The starting design is a 118-residue nanobody that sits mainly against the strands of its target, an Imm1 family immunity protein from Xanthomonas. All structures and binding effects described here are computed predictions, not experimental measurements.

Target sequence: MQGNMIKAIEEVRQGAFAKSFDFDVESLDQCLDAVRRMNGGDRTLISFSVDGLSIMVGGGDGQYVVTMESDELIVNVVNSSASGDEFVEITVGGQACEYPDIYVVGLDQVEAALRHRIFNEEGQDVEYEVIPK

Starting nanobody: QVQLQESGGGLVQAGGSLRLSCAASGTDFIFAGMGWYRQAPGKERELVAGIFINGARTYADSVKSRFTISRDNAKNTVYLQMNSLKPEDTAVYYCAASDSNFDDFEYWGQGTQVTVSS

Predicted structure:
Amino acid sequence: MQGNMIKAIEEVRQGAFAKSFDFDVESLDQCLDAVRRMNGGDRTLISFSVDGLSIMVGGGDGQYVVTMESDELIVNVVNSSASGDEFVEITVGGQACEYPDIYVVGLDQVEAALRHRIFNEEGQDVEYEVIPK
Amino acid sequence: QVQLQESGGGLVQAGGSLRLSCAASGTDFIFAGMGWYRQAPGKERELVAGIFINGARTYADSVKSRFTISRDNAKNTVYLQMNSLKPEDTAVYYCAASDSNFDDFEYWGQGTQVTVSS
Repeated sequence: MQGNMIKAIEEVRQGAFAKSFDFDVESLDQCLDAVRRMNGGDRTLISFSVDGLSIMVGGGDGQYVVTMESDELIVNVVNSSASGDEFVEITVGGQACEYPDIYVVGLDQVEAALRHRIFNEEGQDVEYEVIPK
Repeated sequence: QVQLQESGGGLVQAGGSLRLSCAASGTDFIFAGMGWYRQAPGKERELVAGIFINGARTYADSVKSRFTISRDNAKNTVYLQMNSLKPEDTAVYYCAASDSNFDDFEYWGQGTQVTVSS
């Protein structure tokens, strides 16, 4: 039995002010419960940290961006169904950003990425872009 | 030692355009994020535009549709195309960079003055 001690940081905003809530999660279901609280408004950023890997999930309400970072790499989850020639506005941490549409994914892709990268379990295929630092 | 050097500032009439550039030296890694801040006299420094290595970008509401940020990763250089300039755009513009998507900007340039006359 392997326990993963995953630190999560959830941001909740009130106007210009933000509060961060640090907590531990131990399962994929707990990670997804936190992601499901994201609403694209005052809850638009959660991060997970485990074993030198940092994972940011931005957005909410059906549209997410997922970026992972280690000392050597930046890894983005990509949406292989996107056209590649549009931008989508996603609020992350209270900051509205224009993201290339290839980085905007749904909740099922967020789940698949978390399952794969944190819990080392196979599931739905996920496409990544890997950028060396 | 990492250094950021802005260029392209100056005096311009309202309605005009300027293009700012910021080149990084003293490093061969590519910054995860780069951006532009500005500070007018007596006011706090504010984010104007930011851009990440994957091309995601953000703008202050006051400059949306008028300013365009872009970057050349091979040259570690960020640009700010400023169109339809207004007197309220007058400020010192600072380049900023970060080596992580998860960190605040930690490298700053010396600033370049932009003055928009009415």

Residues are numbered sequentially along each chain, not by an antibody scheme. In the binder's CDR2 loop, Ile53, Asn54 and Ala56 rest against target Ile131, Tyr103 and Tyr99, respectively, while binder Arg57 and Thr58 lie along the target strand from Gln95 to Glu98. In CDR3, Ser100 and Asn101 hydrogen-bond to target Glu69, and binder Phe102 lies against target Ser54, Met56 and Glu69. Each mutant is compared with the parent sequence, meaning the best design so far.

Does Asn54→Tyr in the binder's CDR2 favor binding or disfavor it?

Result: It is predicted to disfavor binding strongly. Asn54 rests against target Tyr103, whereas the tyrosine mutant cannot be placed reliably on the target. A bulky ring may not fit where the small amide does.

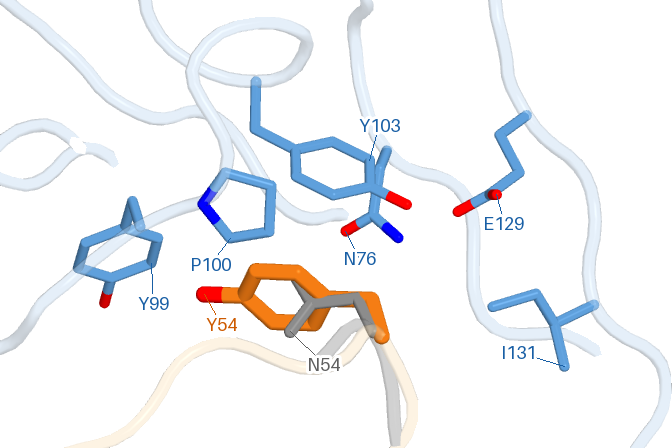
Asn54→Tyr is laid onto the parent's pose, with the old side chain gray, the new one orange, and target residues including Tyr99 and Tyr103 blue. These views use one predicted model apiece and draw its polar contacts as dashes; the description keeps to bonds found in a majority of the models.

Would you estimate that Arg57→Ile in CDR2 improves, impairs or maintains binding?

Result: It likely impairs binding. Arg57 leans on target Phe87 and meets target Glu98 through both a salt bridge and a hydrogen bond between backbones. The mutant's position is uncertain, but isoleucine has no charge with which to keep that salt bridge.

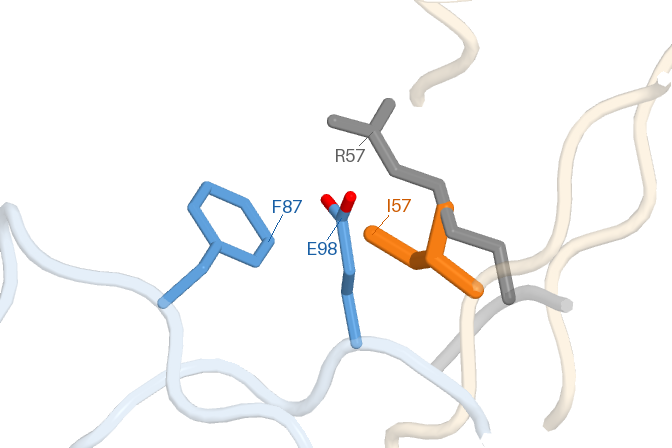
Arg57→Ile is shown beside target Phe87 and Glu98.

True or false: relative to the parent sequence, Ala32→Gln in CDR1 would favor binding?

Result: False; it is predicted to disfavor binding. Ala32 only grazes target Ile74, and no dependable arrangement of the complex emerges with glutamine. So light a contact need not mean there is room for a longer, polar side chain.

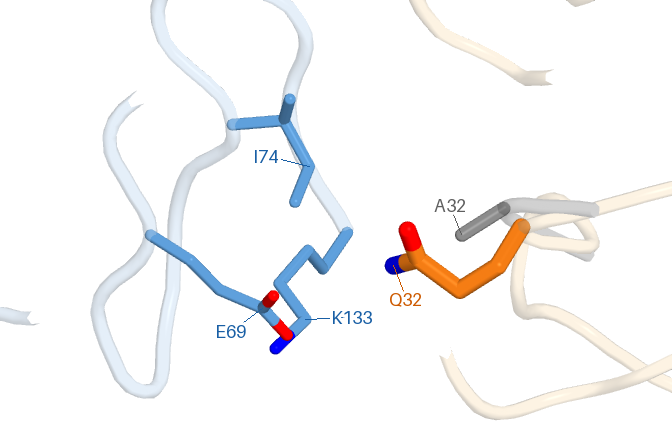
Ala32→Gln is shown with target Glu69, Ile74 and Lys133.

Is Asn54→Gly in CDR2 tolerated without loss of affinity?

Result: No, predicted affinity falls sharply. Glycine removes the side chain that meets target Tyr103, and the binder no longer settles into a clear position. Since tyrosine also fares badly, the site seems to need something more specific than freedom from crowding.

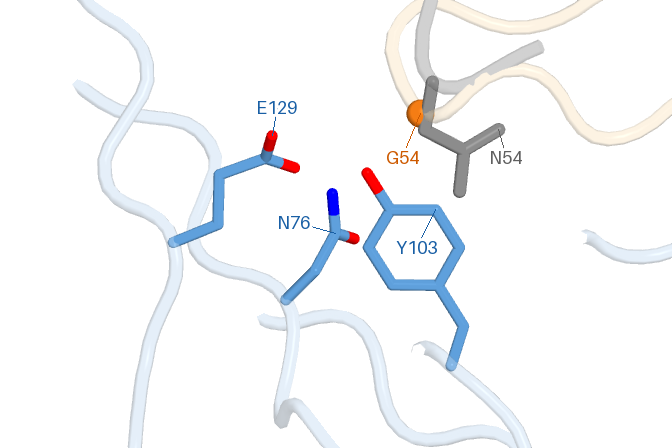
Asn54→Gly is shown with target Asn76, Tyr103 and Glu129.

If Phe105→Tyr were made in CDR3, would the binder lose grip on the target?

Result: No, its grip is predicted to tighten. Neither ring makes lasting contact with the target, so the contacts do not explain the gain, though the added hydroxyl might influence the loop's shape. Tyr105 is carried forward in the parent sequence.

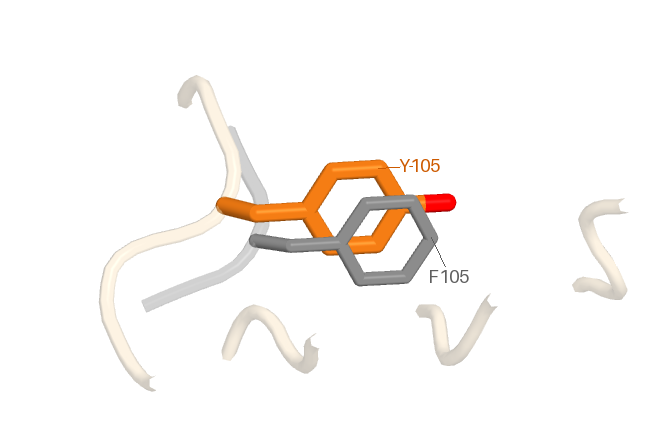
Phe105→Tyr is shown with no target residue close enough to draw.

Suppose your budget covers only mutants that improve binding. Does Thr58→Asn in CDR2 qualify?

Result: It doesn't; predicted binding goes down. Thr58 lies against target Gln95 and hydrogen-bonds to the backbone of target Ala96, while asparagine rests on target Cys97 instead. Elsewhere, the parent's salt bridge from framework Lys64 to target Glu89 disappears, as does the contact of binder Phe102 with target Ser54. Threonine's short, branched shape probably places its hydroxyl well for this strand.

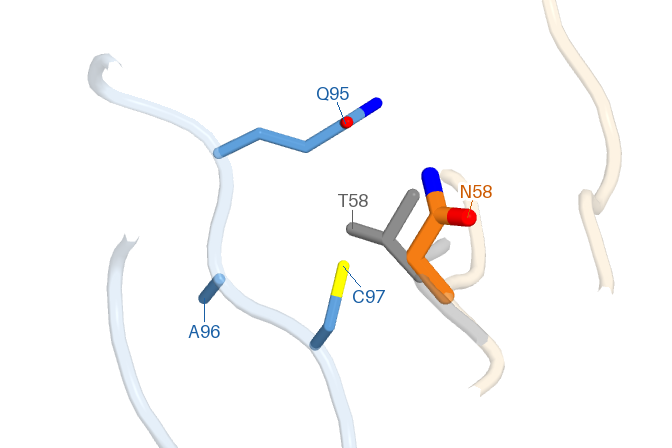
Thr58→Asn is shown along target Gln95, Ala96 and Cys97.

Does Phe102→Pro in CDR3 favor binding or disfavor it?

Result: It heavily disfavors binding in the prediction. In the parent sequence, the phenyl ring covers target Ser54, Ile55, Met56 and Glu69; with proline, no trustworthy placement is found. Proline offers much less nonpolar surface and also restricts the backbone, and either could matter.

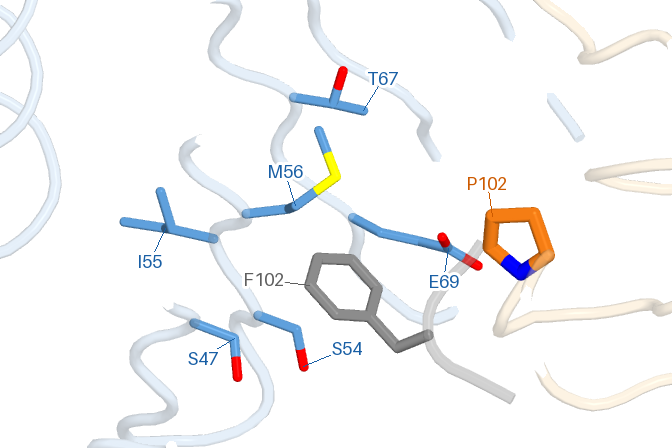
Phe102→Pro is laid onto the parent's pose near target Ser54, Ile55, Met56 and Glu69.

What is your estimate: does Tyr59→Phe in CDR2 improve, impair or maintain binding?

Result: It likely impairs binding. Both rings only brush target Glu98, and the differences appear in CDR3: the Asn101 backbone loses its hydrogen bond to target Glu69, and binder Phe102 leaves target Ser54. The tyrosine hydroxyl may help seat the binder indirectly.

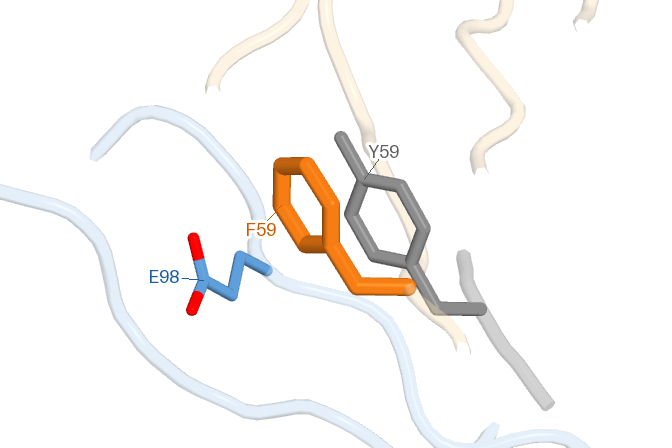
Tyr59→Phe is shown next to target Glu98.

True or false: Phe102→Tyr in CDR3 would favor binding over the parent sequence?

Result: False; computed binding is far weaker. Phenylalanine sits on target Ser54, Ile55, Met56 and Glu69, but the tyrosine mutant has no well-defined place on the target. Its hydroxyl may be too long for the site or costly to bury near the methionine.

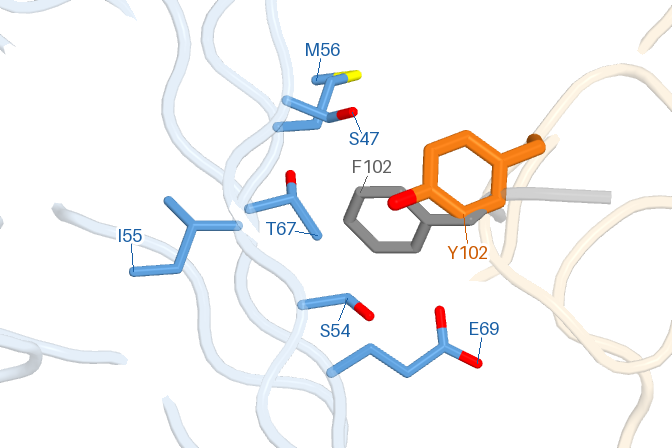
Phe102→Tyr is overlaid on the parent's pose near target Ser54, Met56, Thr67 and Glu69.

Can CDR2 tolerate Ala56→Trp without loss of affinity?

Result: No, a large loss is predicted. The alanine methyl tucks against target Tyr99, and with tryptophan the complex cannot be modeled with confidence. The simplest inference is that an indole ring overfills a close-fitting spot.

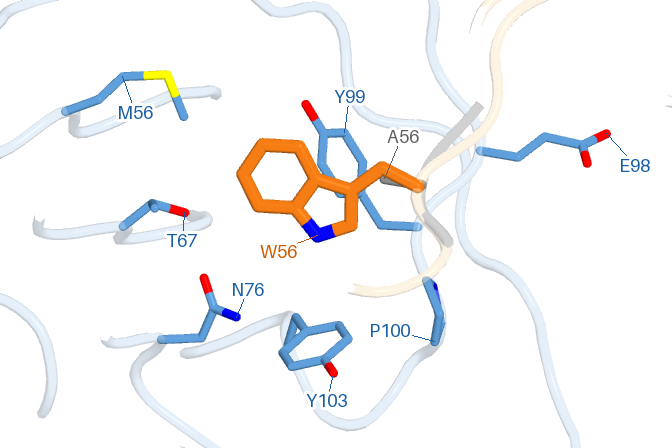
Ala56→Trp is shown among target residues including Asn76, Tyr99 and Tyr103.

Would a binder carrying Phe52→Trp in CDR2 lose grip on the target?

Result: No, its modeled grip tightens. Phe52 just skims target Tyr99, tryptophan has no persistent target contact, and the salt bridge from binder Lys64 to target Glu89 is lost. These contacts do not account for the gain; the larger ring might support the binder's own loops. Trp52 joins Tyr105 in the parent sequence.

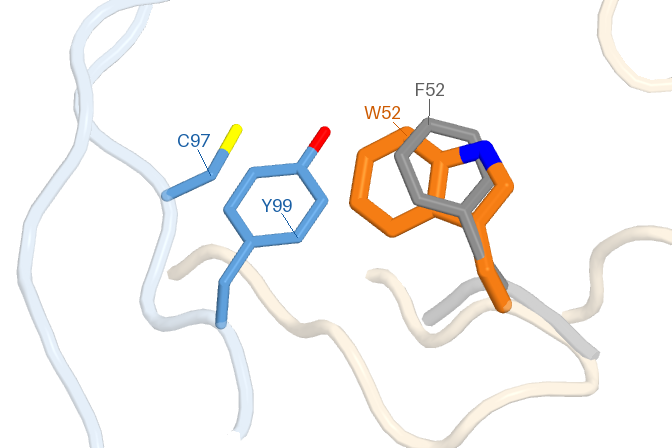
Phe52→Trp is shown with target Cys97 and Tyr99.

If you can afford only substitutions that improve binding, does Arg57→Lys in CDR2 qualify?

Result: It doesn't; predicted binding drops steeply. Lysine keeps the backbone hydrogen bond with target Glu98 but loses the salt bridge to it and the contact with target Phe87. Positive charge alone appears insufficient. Arginine's longer reach and flat guanidinium group may let it serve an acid and an aromatic ring together, which neither lysine nor isoleucine seems to match.

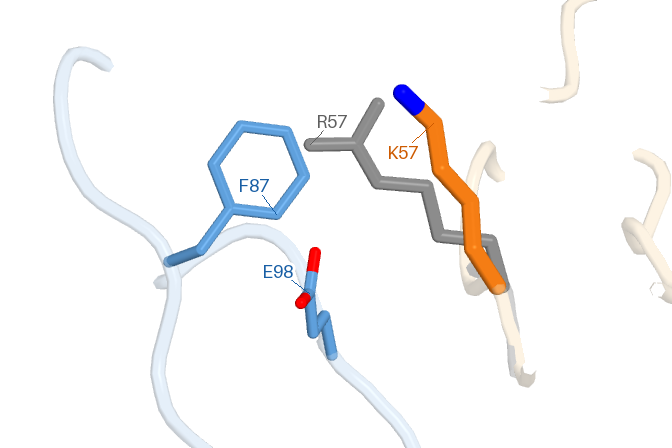
Arg57→Lys is shown beside target Phe87 and Glu98.

Is binding favored or disfavored by Asn101→Gly in CDR3?

Result: It is strongly disfavored, according to the prediction. In the current parent, Asn101 hydrogen-bonds to target Glu69 through both backbone and side chain, while the glycine mutant finds no convincing position. Losing the amide and making the loop more flexible could both contribute.

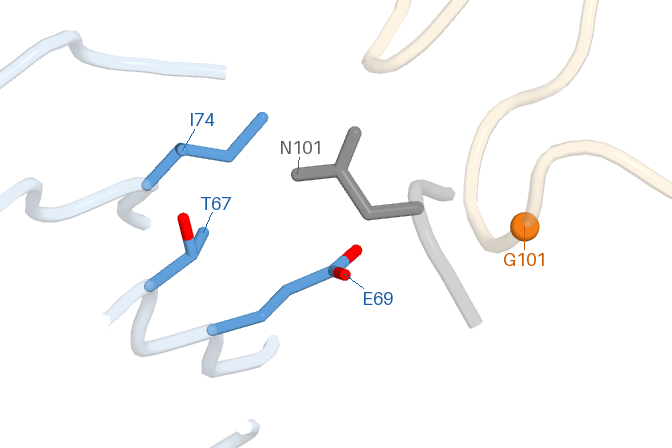
Asn101→Gly is shown with target Thr67, Glu69 and Ile74.

Do you expect Asn101→Gln in CDR3 to improve, impair or maintain binding?

Result: It likely improves binding. Glutamine keeps the backbone and side-chain hydrogen bonds to target Glu69, gains a hydrogen bond to target Thr67 and lies against target Ile74. The salt bridge from binder Lys64 to target Glu89 also returns. The extra methylene plausibly extends the amide's reach while offering nonpolar surface to the isoleucine. Gln101 is carried forward with Trp52 and Tyr105.

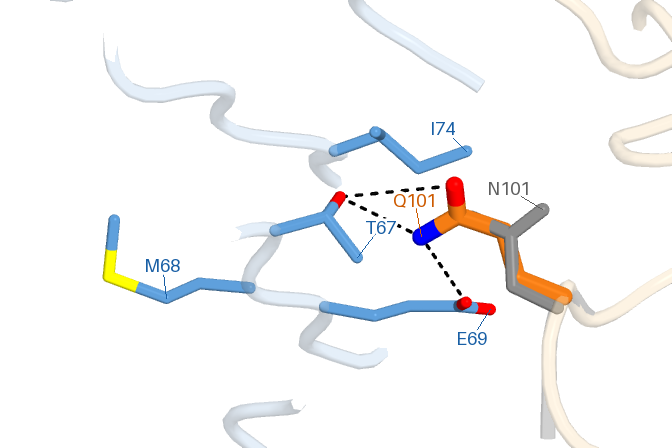
Asn101→Gln is shown with target Thr67, Met68, Glu69 and Ile74.

True or false: relative to this parent sequence, Gln101→Ala would favor binding?

Result: False; weaker binding is expected. Alanine retains the backbone hydrogen bond to target Glu69 but gives up the side-chain interactions with target Thr67, Glu69 and Ile74. This supports the inference that the glutamine side chain itself contributes.

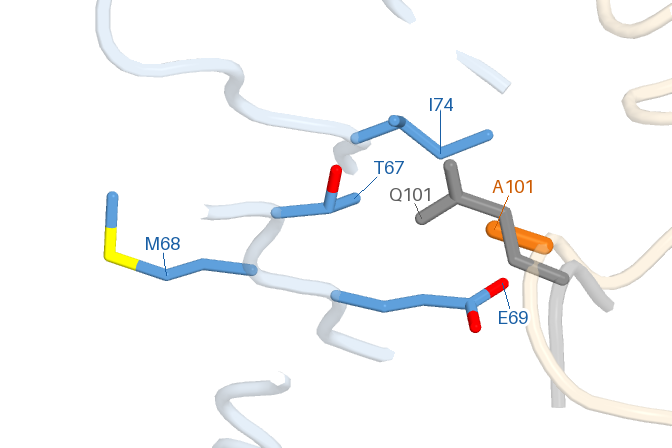
Gln101→Ala is shown near target Thr67, Glu69 and Ile74.

Is Asn54→Arg in CDR2 tolerated with affinity intact?

Result: No, computed affinity is much lower. Arginine keeps asparagine's contact with target Tyr103 and also reaches target Thr67, Asn76 and Tyr99, so the contacts alone do not explain the loss. Burying a charge without an acidic partner may be costly. Together with tyrosine and glycine, this points to a preference for a compact, neutral, polar side chain.

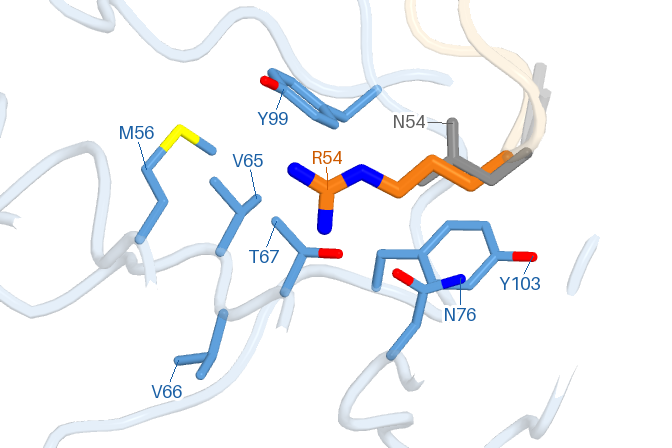
Asn54→Arg is shown among target residues including Thr67, Asn76, Tyr99 and Tyr103.

If Phe102→Tyr were made now, with Trp52 and Gln101 in place, would the binder lose grip?

Result: Yes, its grip is predicted to loosen greatly. Phenylalanine rests on target Ser54, Met56, Thr67 and Glu69, whereas tyrosine makes only glancing contact with Met56. Binder Ile53 picks up target Ile74, but binder Thr58 loses its hydrogen bond to target Gln95 and its packing against target Gln95 and Cys97. A poorly accommodated hydroxyl may disturb the fit as far away as CDR2.

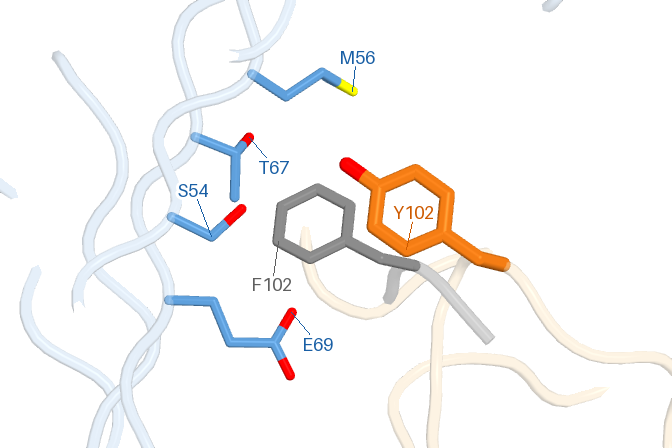
Phe102→Tyr is shown with target Ser54, Met56, Thr67 and Glu69.

On a budget reserved for improved binding, does Ile53→Val in CDR2 qualify?

Result: It doesn't; predicted binding is about flat. Valine keeps the contact with target Ile131 and also meets target Ile74. Either branched, nonpolar side chain seems to suit this hydrophobic patch, and the parent sequence retains Ile53.

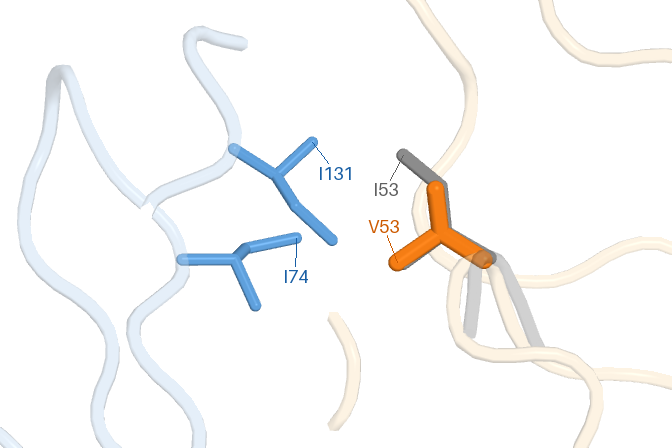
Ile53→Val is shown beside target Ile74 and Ile131.

The best design overall is Phe52→Trp/Asn101→Gln/Phe105→Tyr. It is predicted to bind far better than the starting nanobody, and its interface is modeled with confidence.

Final nanobody: QVQLQESGGGLVQAGGSLRLSCAASGTDFIFAGMGWYRQAPGKERELVAGIWINGARTYADSVKSRFTISRDNAKNTVYLQMNSLKPEDTAVYYCAASDSQFDDYEYWGQGTQVTVSS

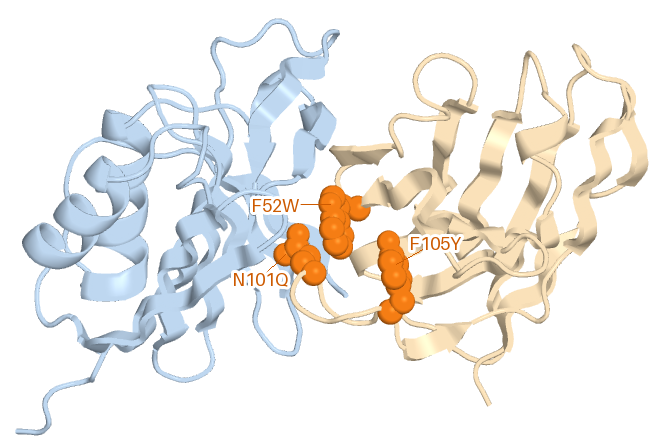
The whole final complex is shown with the target pale blue, the binder pale orange and the side chains that differ from the start as orange spheres.

Against this target, the predictions favor a binder that engages the strands through both CDR2 and CDR3. In CDR2, they favor arginine at 57 for target Phe87 and Glu98, and threonine at 58 for the target strand from Gln95 to Cys97. They also favor a small residue such as alanine at 56 against target Tyr99, a compact amide at 54 against target Tyr103, and isoleucine or valine at 53 against target Ile131.

In CDR3, the preferred arrangement has Ser100 hydrogen-bonding to target Glu69, glutamine's long amide at 101 reaching target Thr67, Glu69 and Ile74, and a plain phenyl ring at 102 over target Met56 and its neighbors. Binder Trp52 and Tyr105 are favored despite lacking sustained target contact, and Tyr59 is worth keeping despite its slight one. Framework Lys64 pairs with target Glu89 in the final design, although a mutant can improve while losing that bridge.

The predictions argue against bulky residues at binder positions 54 and 56, glutamine at 32, and stripping away the side chain at 54 or 101. They also discourage proline or tyrosine at 102, isoleucine or lysine at 57, and asparagine at 58, conservative as some of those substitutions look.